Interviewer: The target is a DUF5678 domain-containing protein from Cyanophyceae, possibly just one domain of it.

Its sequence is: MTDSISQEQAQEMLRWLNKNRDTVLDLYKNQYIAYNEKGVIAHGENLQNVLEEANTTNQEFVIYLVPSCRYSIQILPIQV

The starting design, an 88-residue minibinder, is: SNKEIRRQIRRTRFAIRLTKFAIIDGKQLVKLYKRILAEVEAKPPSEKVEEAIQFIKDAIANAKDQVRLGKKLLKELKEYEAKLLAKL

Computed backbone of the complex, before any changes:
């Protein structure tokens, strides 16, 4: 129970990603990112390395695989 | 330690759950936007209609890519979960 990401925190993470979509696409295309409402805490081309790095921070996070190209509409990957 | 590995398993399973929701959401968005596209394509041609058509086509492409990337990520997360479980 206490170890789960709250619905409020998950919504803040989604807002962060939508607000920062262009920057994420520019910096991290074709990469995995681990991020939360405060920003990207790990990124890279190998998911295991990203997860291991993110797990050292003791922060909650979600994983997003950044697309290779930009679209005019952002689709939110998480609905709570 | 096993406590740390179990914490990482829990976080991985959470990411798996969110990825499954994103795949479902993307599939539902494709269906929705295809219905909207058909409605807009039935309207008399105009610059506004053509702009709306392109906007909706881009939305469909993005939703399809969300499904594709979600399936890729889901497979990889399940592989990672299996590696963590093997460490217990």
């Amino acid at each position: 129970m206490t170890d789960s990401i709250s619905q409020e925190q998950a919504q803040e993470m989604l807002r962060w990603l939508n607000k920062n979509r262009d920057t994420v696409l520019d910096l991290y295309k074709n990469q995995y990112i681990a991020y939360n409402e405060k920003g990207v805490i790990a990124h890279g081309e190998n998911l295991q390395n990203v997860l291991e790095e993110a797990n050292t921070t003791n922060q909650e996070f979600v994983i997003y695989l950044v697309p290779s190209c930009r679209y005019s509409i952002q689709i939110l990957p998480i609905q709570v | 330690s096993n406590k740390e590995i179990r914490r990482q398993i829990r976080r991985t399973r959470f990411a798996i759950r969110l990825t499954k929701f994103a795949i479902i959401d993307g599939k539902q968005l494709v269906k929705l936007y295809k219905r909207i596209l058909a409605e807009v394509e039935a309207k008399p041609p105009s610059e506004k209609v053509e702009e709306a058509i392109q906007f909706i086509k881009d939305a469909i492409a993005n939703a399809k890519d969300q499904v594709r990337l979600g399936k890729k990520l889901l497979k990889e997360l399940k592989e990672y979960e299996a590696k963590l479980l093997a460490k217990l």

What is the site like?

Designer: Binder helix 1 lies against target Ile5, Asn55 and the stretch around Glu60. Helix 2 covers target Tyr32, Leu47, Leu51, Leu65 and Tyr71. All structures here are modelled, and the binding effects are predicted from them rather than measured.

Interviewer: Each round replaces binder residues in the working design. Gln8, in helix 1, rests on target Asn55. Would Gln8 to Lys be expected to beat the starting design?

Designer: Probably not; they'd be even. Lys8 keeps that contact and forms a salt bridge with target Glu52, but water may compete for such a pairing.

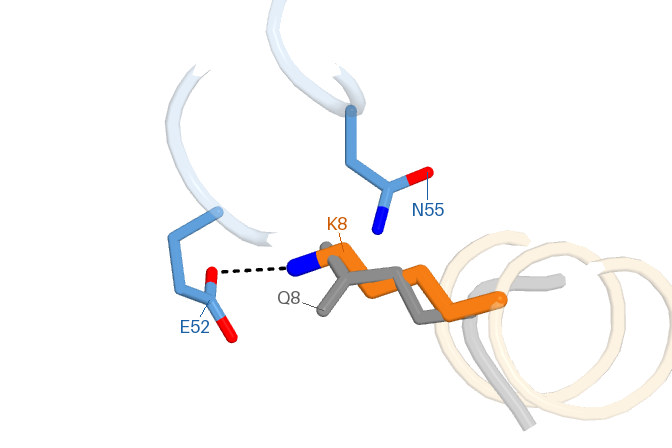
Gln8 to Lys near target Glu52 and Asn55, with the old side chain gray, the new orange and target residues blue. These views use one predicted model apiece and draw its polar contacts as dashes; the description keeps to bonds found in a majority of the models.

Interviewer: In helix 2, Leu73 packs against target Tyr32, Leu47 and Ile63, and Glu76 hydrogen-bonds to Tyr32. What is your verdict on Leu73 to Ala with Glu76 to Gln?

Designer: A large predicted hindrance, with no reliable binding arrangement. Alanine may leave a hydrophobic gap, though the lost charge could also matter.

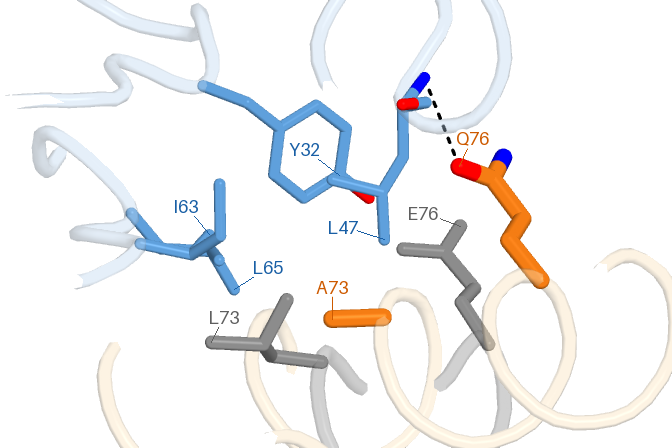
Leu73 to Ala and Glu76 to Gln near target Tyr32, Leu47, Ile63 and Leu65.

Interviewer: What does Glu76 to Asp do to affinity, alongside Lys83 to Glu? Lys83 hydrogen-bonds to target Gln48.

Designer: The pair is predicted to reduce it, and the binder's placement becomes uncertain. Either shortening the acid or reversing lysine's charge could be responsible.

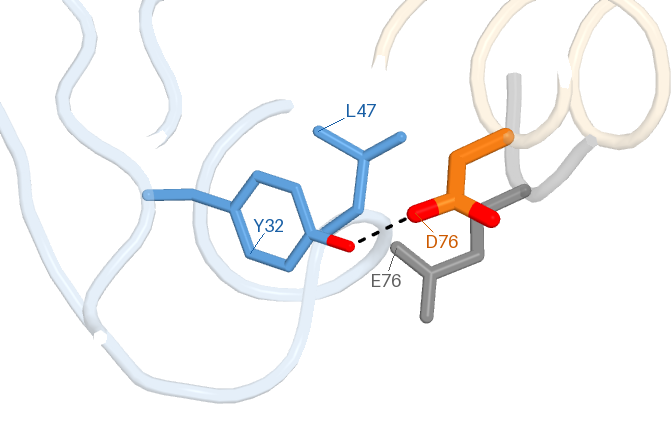
Glu76 to Asp near target Tyr32 and Leu47.

Interviewer: Gln66, in helix 2, only grazes target Ile75 and Pro77. Would Gln66 to Glu improve predicted binding?

Designer: Most likely, yes, by a wide margin, and it becomes the working design. Glu66 forms a salt bridge with target Arg21, and hydrogen-bonds and packs with Tyr64. A negative charge on a similarly sized side chain apparently suits that arginine.

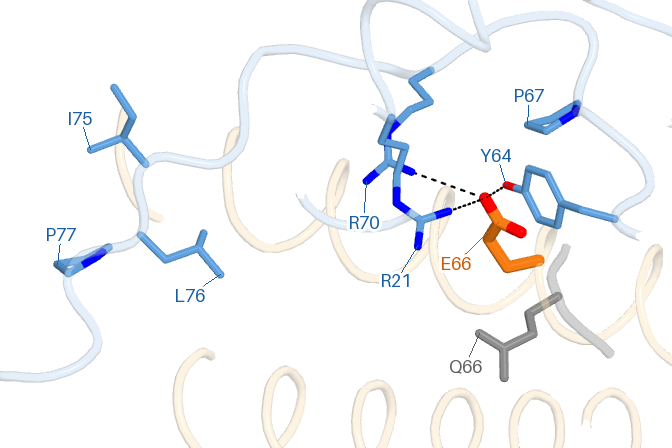
Gln66 to Glu near target Arg21 and Tyr64.

Interviewer: Take Thr19 to Phe, Glu66 to Lys, Lys72 to Arg and Leu77 to Tyr. Thr19 has no steady partner, Lys72 hydrogen-bonds to target Tyr32, and Leu77 touches Leu47. Help or hindrance?

Designer: A severe predicted hindrance, without a convincing complex. Lys66 may repel target Arg21, but any of these could contribute.

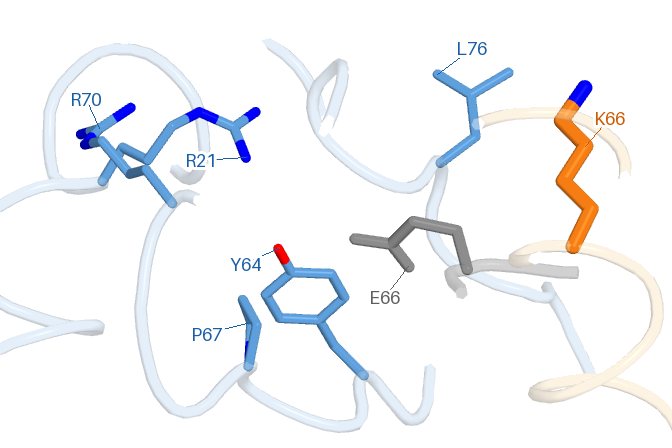
Glu66 to Lys near target Arg21 and Tyr64.

Interviewer: Arg17 has no steady contact, while Tyr80 lies on target Gln48 and Leu51. How do Arg17 to Lys and Tyr80 to Lys affect affinity?

Designer: They sharply reduce predicted affinity, leaving no dependable fit. I suspect lysine covers that surface less well than a broad ring.

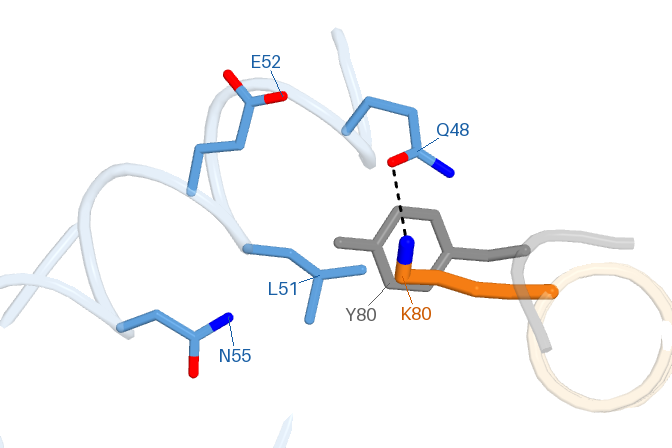
Tyr80 to Lys near target Gln48 and Leu51.

Interviewer: Asp65, in helix 2, brushes target Pro67. Would Asp65 to Leu be expected to outdo the working design?

Designer: Probably not; they'd be level. Leu65 packs on Pro67, but binder Phe14 loses target Ala10, so gains and losses may cancel.

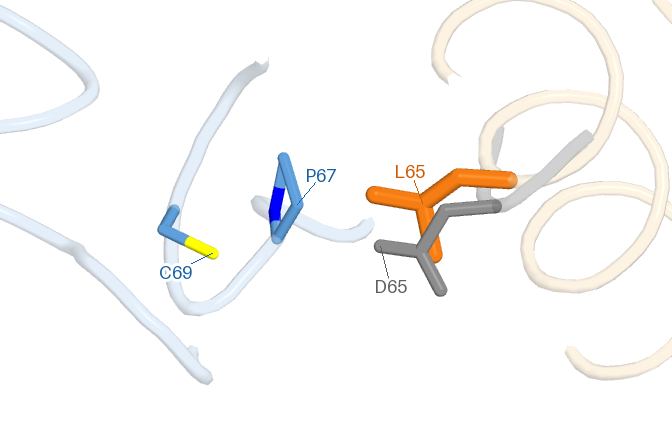
Asp65 to Leu near target Pro67 and Cys69.

Interviewer: Glu4, in helix 1, scarcely reaches target Asn55. Does Glu4 to His help or hinder?

Designer: Neither, by prediction. His4 finds no lasting partner, suggesting a peripheral position.

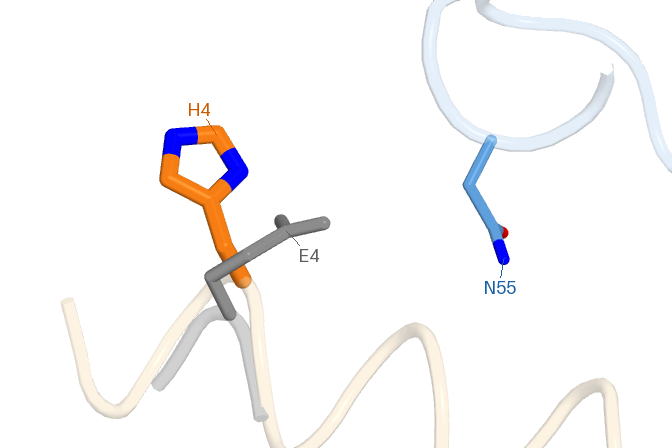
Glu4 to His near target Asn55.

Interviewer: Ala59, in helix 2, has no steady contact, and Glu66 pairs with target Arg21. What about affinity with Ala59 to Pro and Glu66 to Val?

Designer: It is expected to fall steeply. The binder shifts, with Pro59 on target Ile73 and Val66 on Ile75. The salt bridge is gone, and proline may distort the helix.

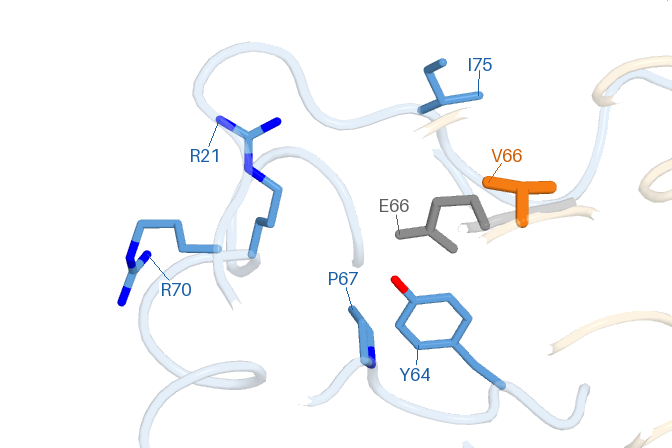
Glu66 to Val near target Arg21, Tyr64 and Ile75.

Interviewer: Consider Ala52 to Phe, Ala59 to His, Asn62 to Gln and Glu76 to Asp. Neither alanine engages the target; Asn62 contacts target Arg70 and Tyr71, and Glu76 contacts Tyr32. Would this variant be predicted to bind better?

Designer: Probably not; it would fall far short. Neither new ring finds a partner, Gln62 moves to target Ile73, and Asp76 keeps the Tyr32 hydrogen bond but not the packing. Binder Phe14 also loses contacts, so the cause is hard to isolate.

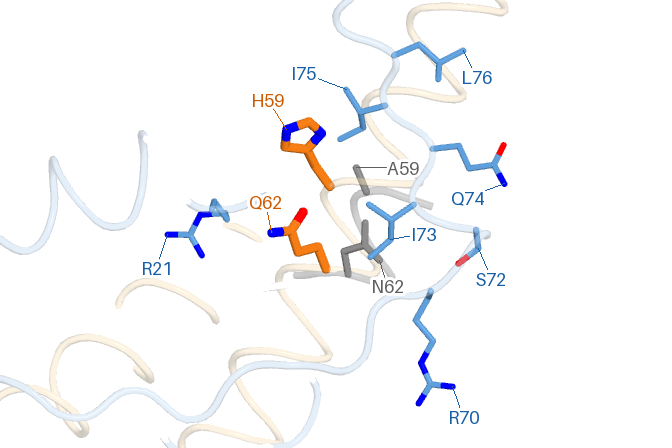
Asn62 to Gln and Ala59 to His near target Arg70 and Ile73.

Interviewer: Arg11 hydrogen-bonds to target Asn55, pairs with Glu60 and packs on Phe61. Your verdict on Arg11 to Met, Arg17 to Asp, Ala59 to Met and Leu77 to His, which alters the Leu47 contact?

Designer: A major computed hindrance. Met59 reaches target Tyr71 and His77 meets Ile63, but Met11 only skims the surface. Losing arginine's polar bonds is a plausible contributor.

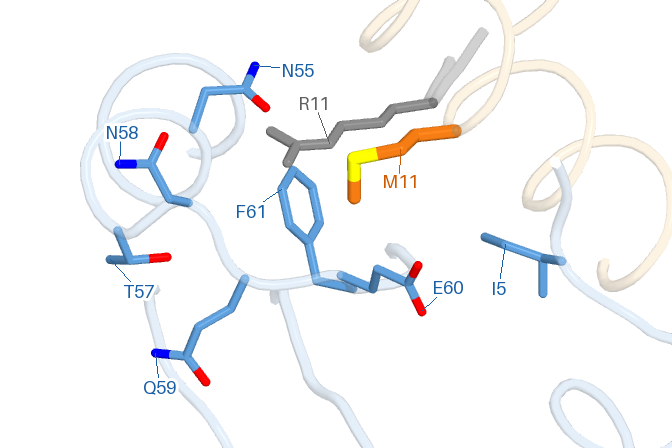
Arg11 to Met near target Asn55, Glu60 and Phe61.

Interviewer: Arg10, next to Arg11, currently has no steady partner. What do Arg10 to Thr and Arg11 to Asp do to affinity?

Designer: They greatly lower the prediction, and no trustworthy arrangement emerges. Asp11 would presumably repel target Glu60.

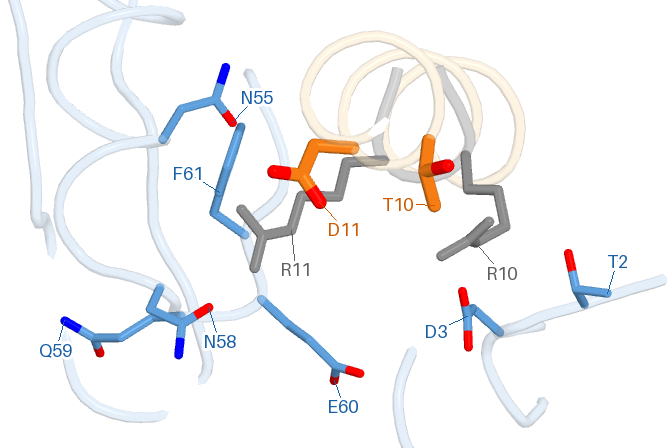
Arg11 to Asp and Arg10 to Thr near target Asp3 and Glu60.

Interviewer: Would Arg10 to Asp, Arg17 to Met, Ala59 to Ile and Tyr80 to Gln win out in the predictions? Of these, only Tyr80 makes steady contact, with target Gln48 and Leu51.

Designer: Probably not; it would trail badly. Gln80 hydrogen-bonds to Gln48 and still touches Leu51, while Ile59 meets target Ile75. But the binder shifts and its Leu77 leaves target Leu47, perhaps for want of the ring.

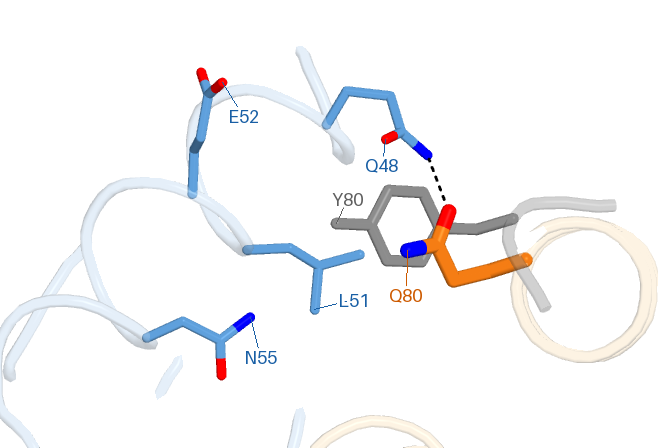
Tyr80 to Gln near target Gln48 and Leu51.

Interviewer: Phe55, in helix 2, grazes target Leu76. How do you judge Phe55 to Trp with Arg10 to Lys, Glu66 to Ala and Tyr80 to Leu?

Designer: A heavy predicted hindrance, with the placement unresolved. Removing both the acid facing target Arg21 and the ring over Leu51 could explain it.

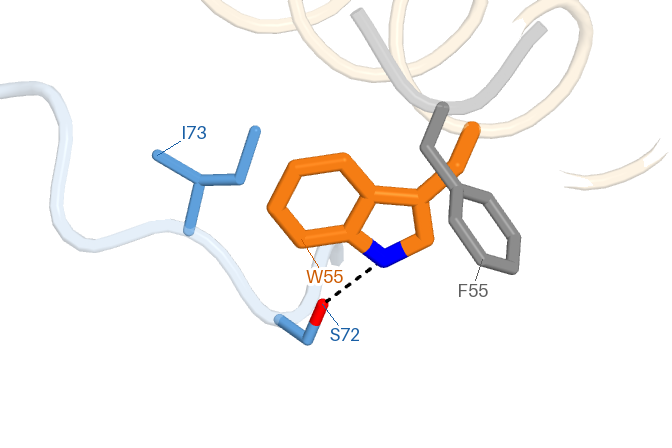
Phe55 to Trp near target Ser72 and Ile73.

Interviewer: Arg7 has no steady contact, and Asp65 just brushes target Pro67. What do Arg7 to Ala and Asp65 to Gln do to affinity?

Designer: They raise predicted affinity, giving a new working design. Gln65 packs on Pro67, and binder Arg11 gains target Asn58 but loses its Glu60 salt bridge. Leu65 packed there too without benefit, so glutamine's polar tip or the removal of Arg7 may matter.

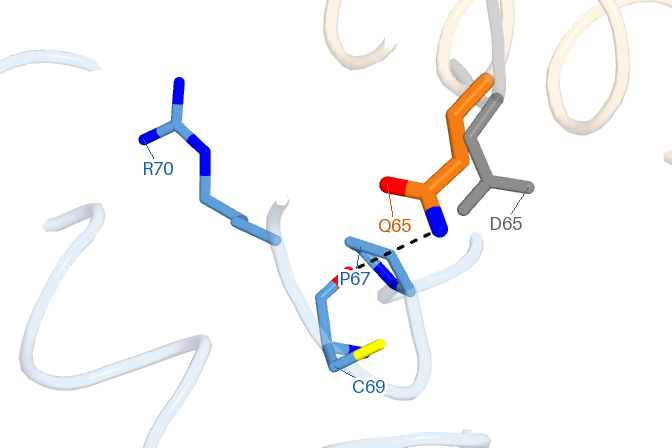
Asp65 to Gln near target Pro67 and Cys69.

Interviewer: Take Lys43 to Tyr, in a loop, with Ala52 to Pro, Phe55 to Tyr and Ala61 to Ser. Phe55 now rests on target Ile73 and Ala61 on Tyr71; the others lack partners. Would the modelled binding be stronger?

Designer: Probably not; it would be a tie. Ser61 keeps Tyr71, and Tyr55 loses Ile73, suggesting that contact is dispensable.

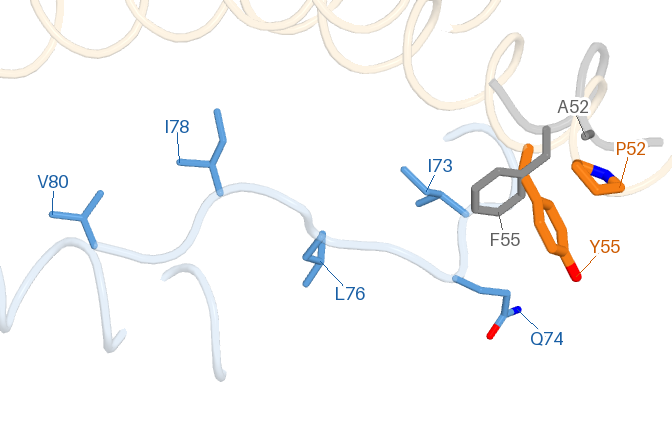
Phe55 to Tyr and Ala52 to Pro near target Ile73 and Ile78.

Interviewer: Phe14 nestles among target Ile5, Ala10, Met13 and Val62. Arg17 now touches Ile5, Glu66 pairs with Arg21, and Lys72 bonds to Tyr32. Your verdict on Phe14 to Val, Arg17 to Ser, Glu66 to Met and Lys72 to Leu?

Designer: A large predicted hindrance, with no credible docking. Valine probably underfills that hydrophobic patch, while methionine and leucine cannot supply the old polar bonds.

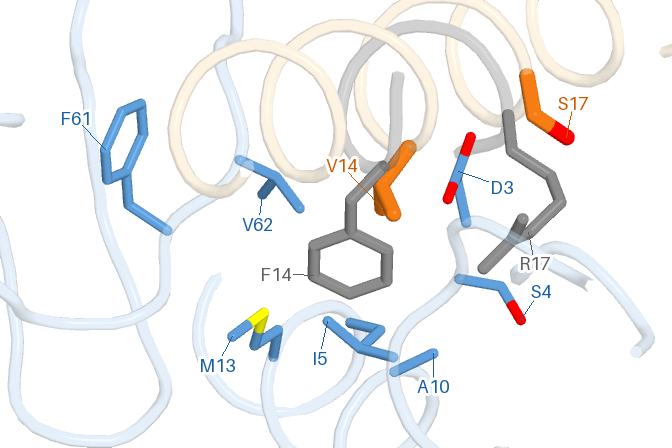
Phe14 to Val and Arg17 to Ser near target Ile5, Ala10, Met13 and Val62.

Interviewer: Ala15 grazes target Val62 and Ile63, Leu18 packs on Ala10, Leu14 and Val62, Leu29 has no partner, and Asn62 touches Tyr71. How does affinity respond to Ala15 to Asn, Leu18 to Ile, Leu29 to Asp and Asn62 to Gln?

Designer: It is predicted to rise, and all are carried forward. Asn15 hydrogen-bonds to the backbone of target Phe61 and Ile63, and Gln62 to that of Tyr71. Ile18 keeps only Leu14, and binder Arg11 regains target Glu60. Amides suit exposed backbone, though no single replacement can take the credit.

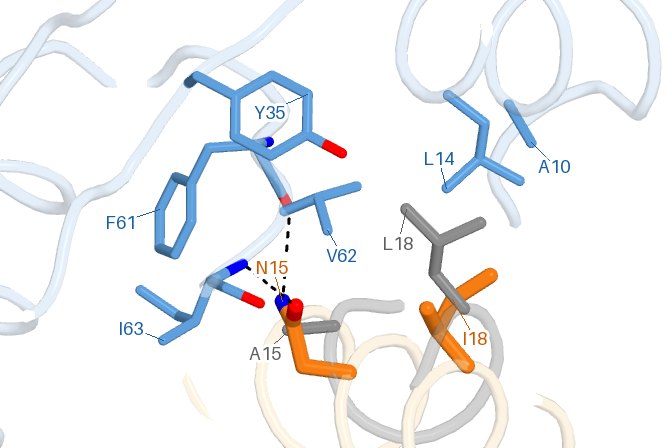
Leu18 to Ile and Ala15 to Asn near target Leu14, Phe61, Val62 and Ile63.

Interviewer: Which design is best overall?

Designer: That one, predicted to bind far better than the start. It carries Ala7, Asn15, Ile18, Asp29, Gln62, Gln65 and Glu66.

Its sequence is: SNKEIRAQIRRTRFNIRITKFAIIDGKQDVKLYKRILAEVEAKPPSEKVEEAIQFIKDAIAQAKQEVRLGKKLLKELKEYEAKLLAKL

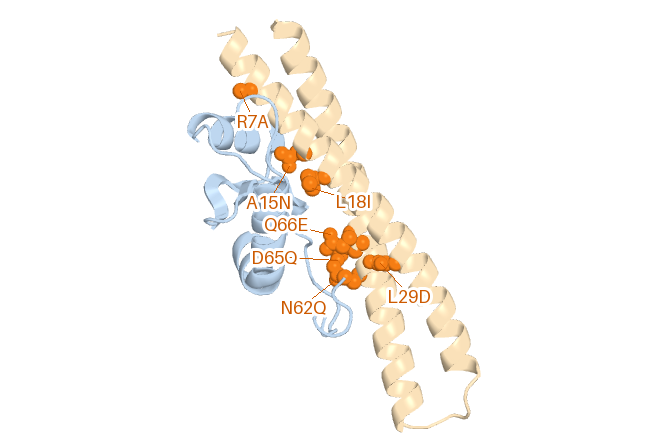
The final complex, with the target pale blue, the binder pale orange and side chains differing from the start as orange spheres.

Interviewer: So what does this target want?

Designer: On binder helix 1, the predictions favor Arg11 by target Asn55 and Glu60, aromatic Phe14 in the hydrophobic patch, and Asn15 against the strand backbone. On helix 2, they favor glutamines at 62 and 65, leucines at 69, 73 and 77, Lys72 and Glu76 bonding to target Tyr32, and Tyr80 over target Leu51. Glu66 gives the clearest single predicted gain, apparently through target Arg21, although it is not among the final model's steady contacts.

They disfavor shrinking Phe14 or Leu73, or giving up Arg11, Glu66 or Tyr80, though those losses all come from combined replacements. An extra salt bridge or hydrophobic contact alone is no assurance of better predicted binding.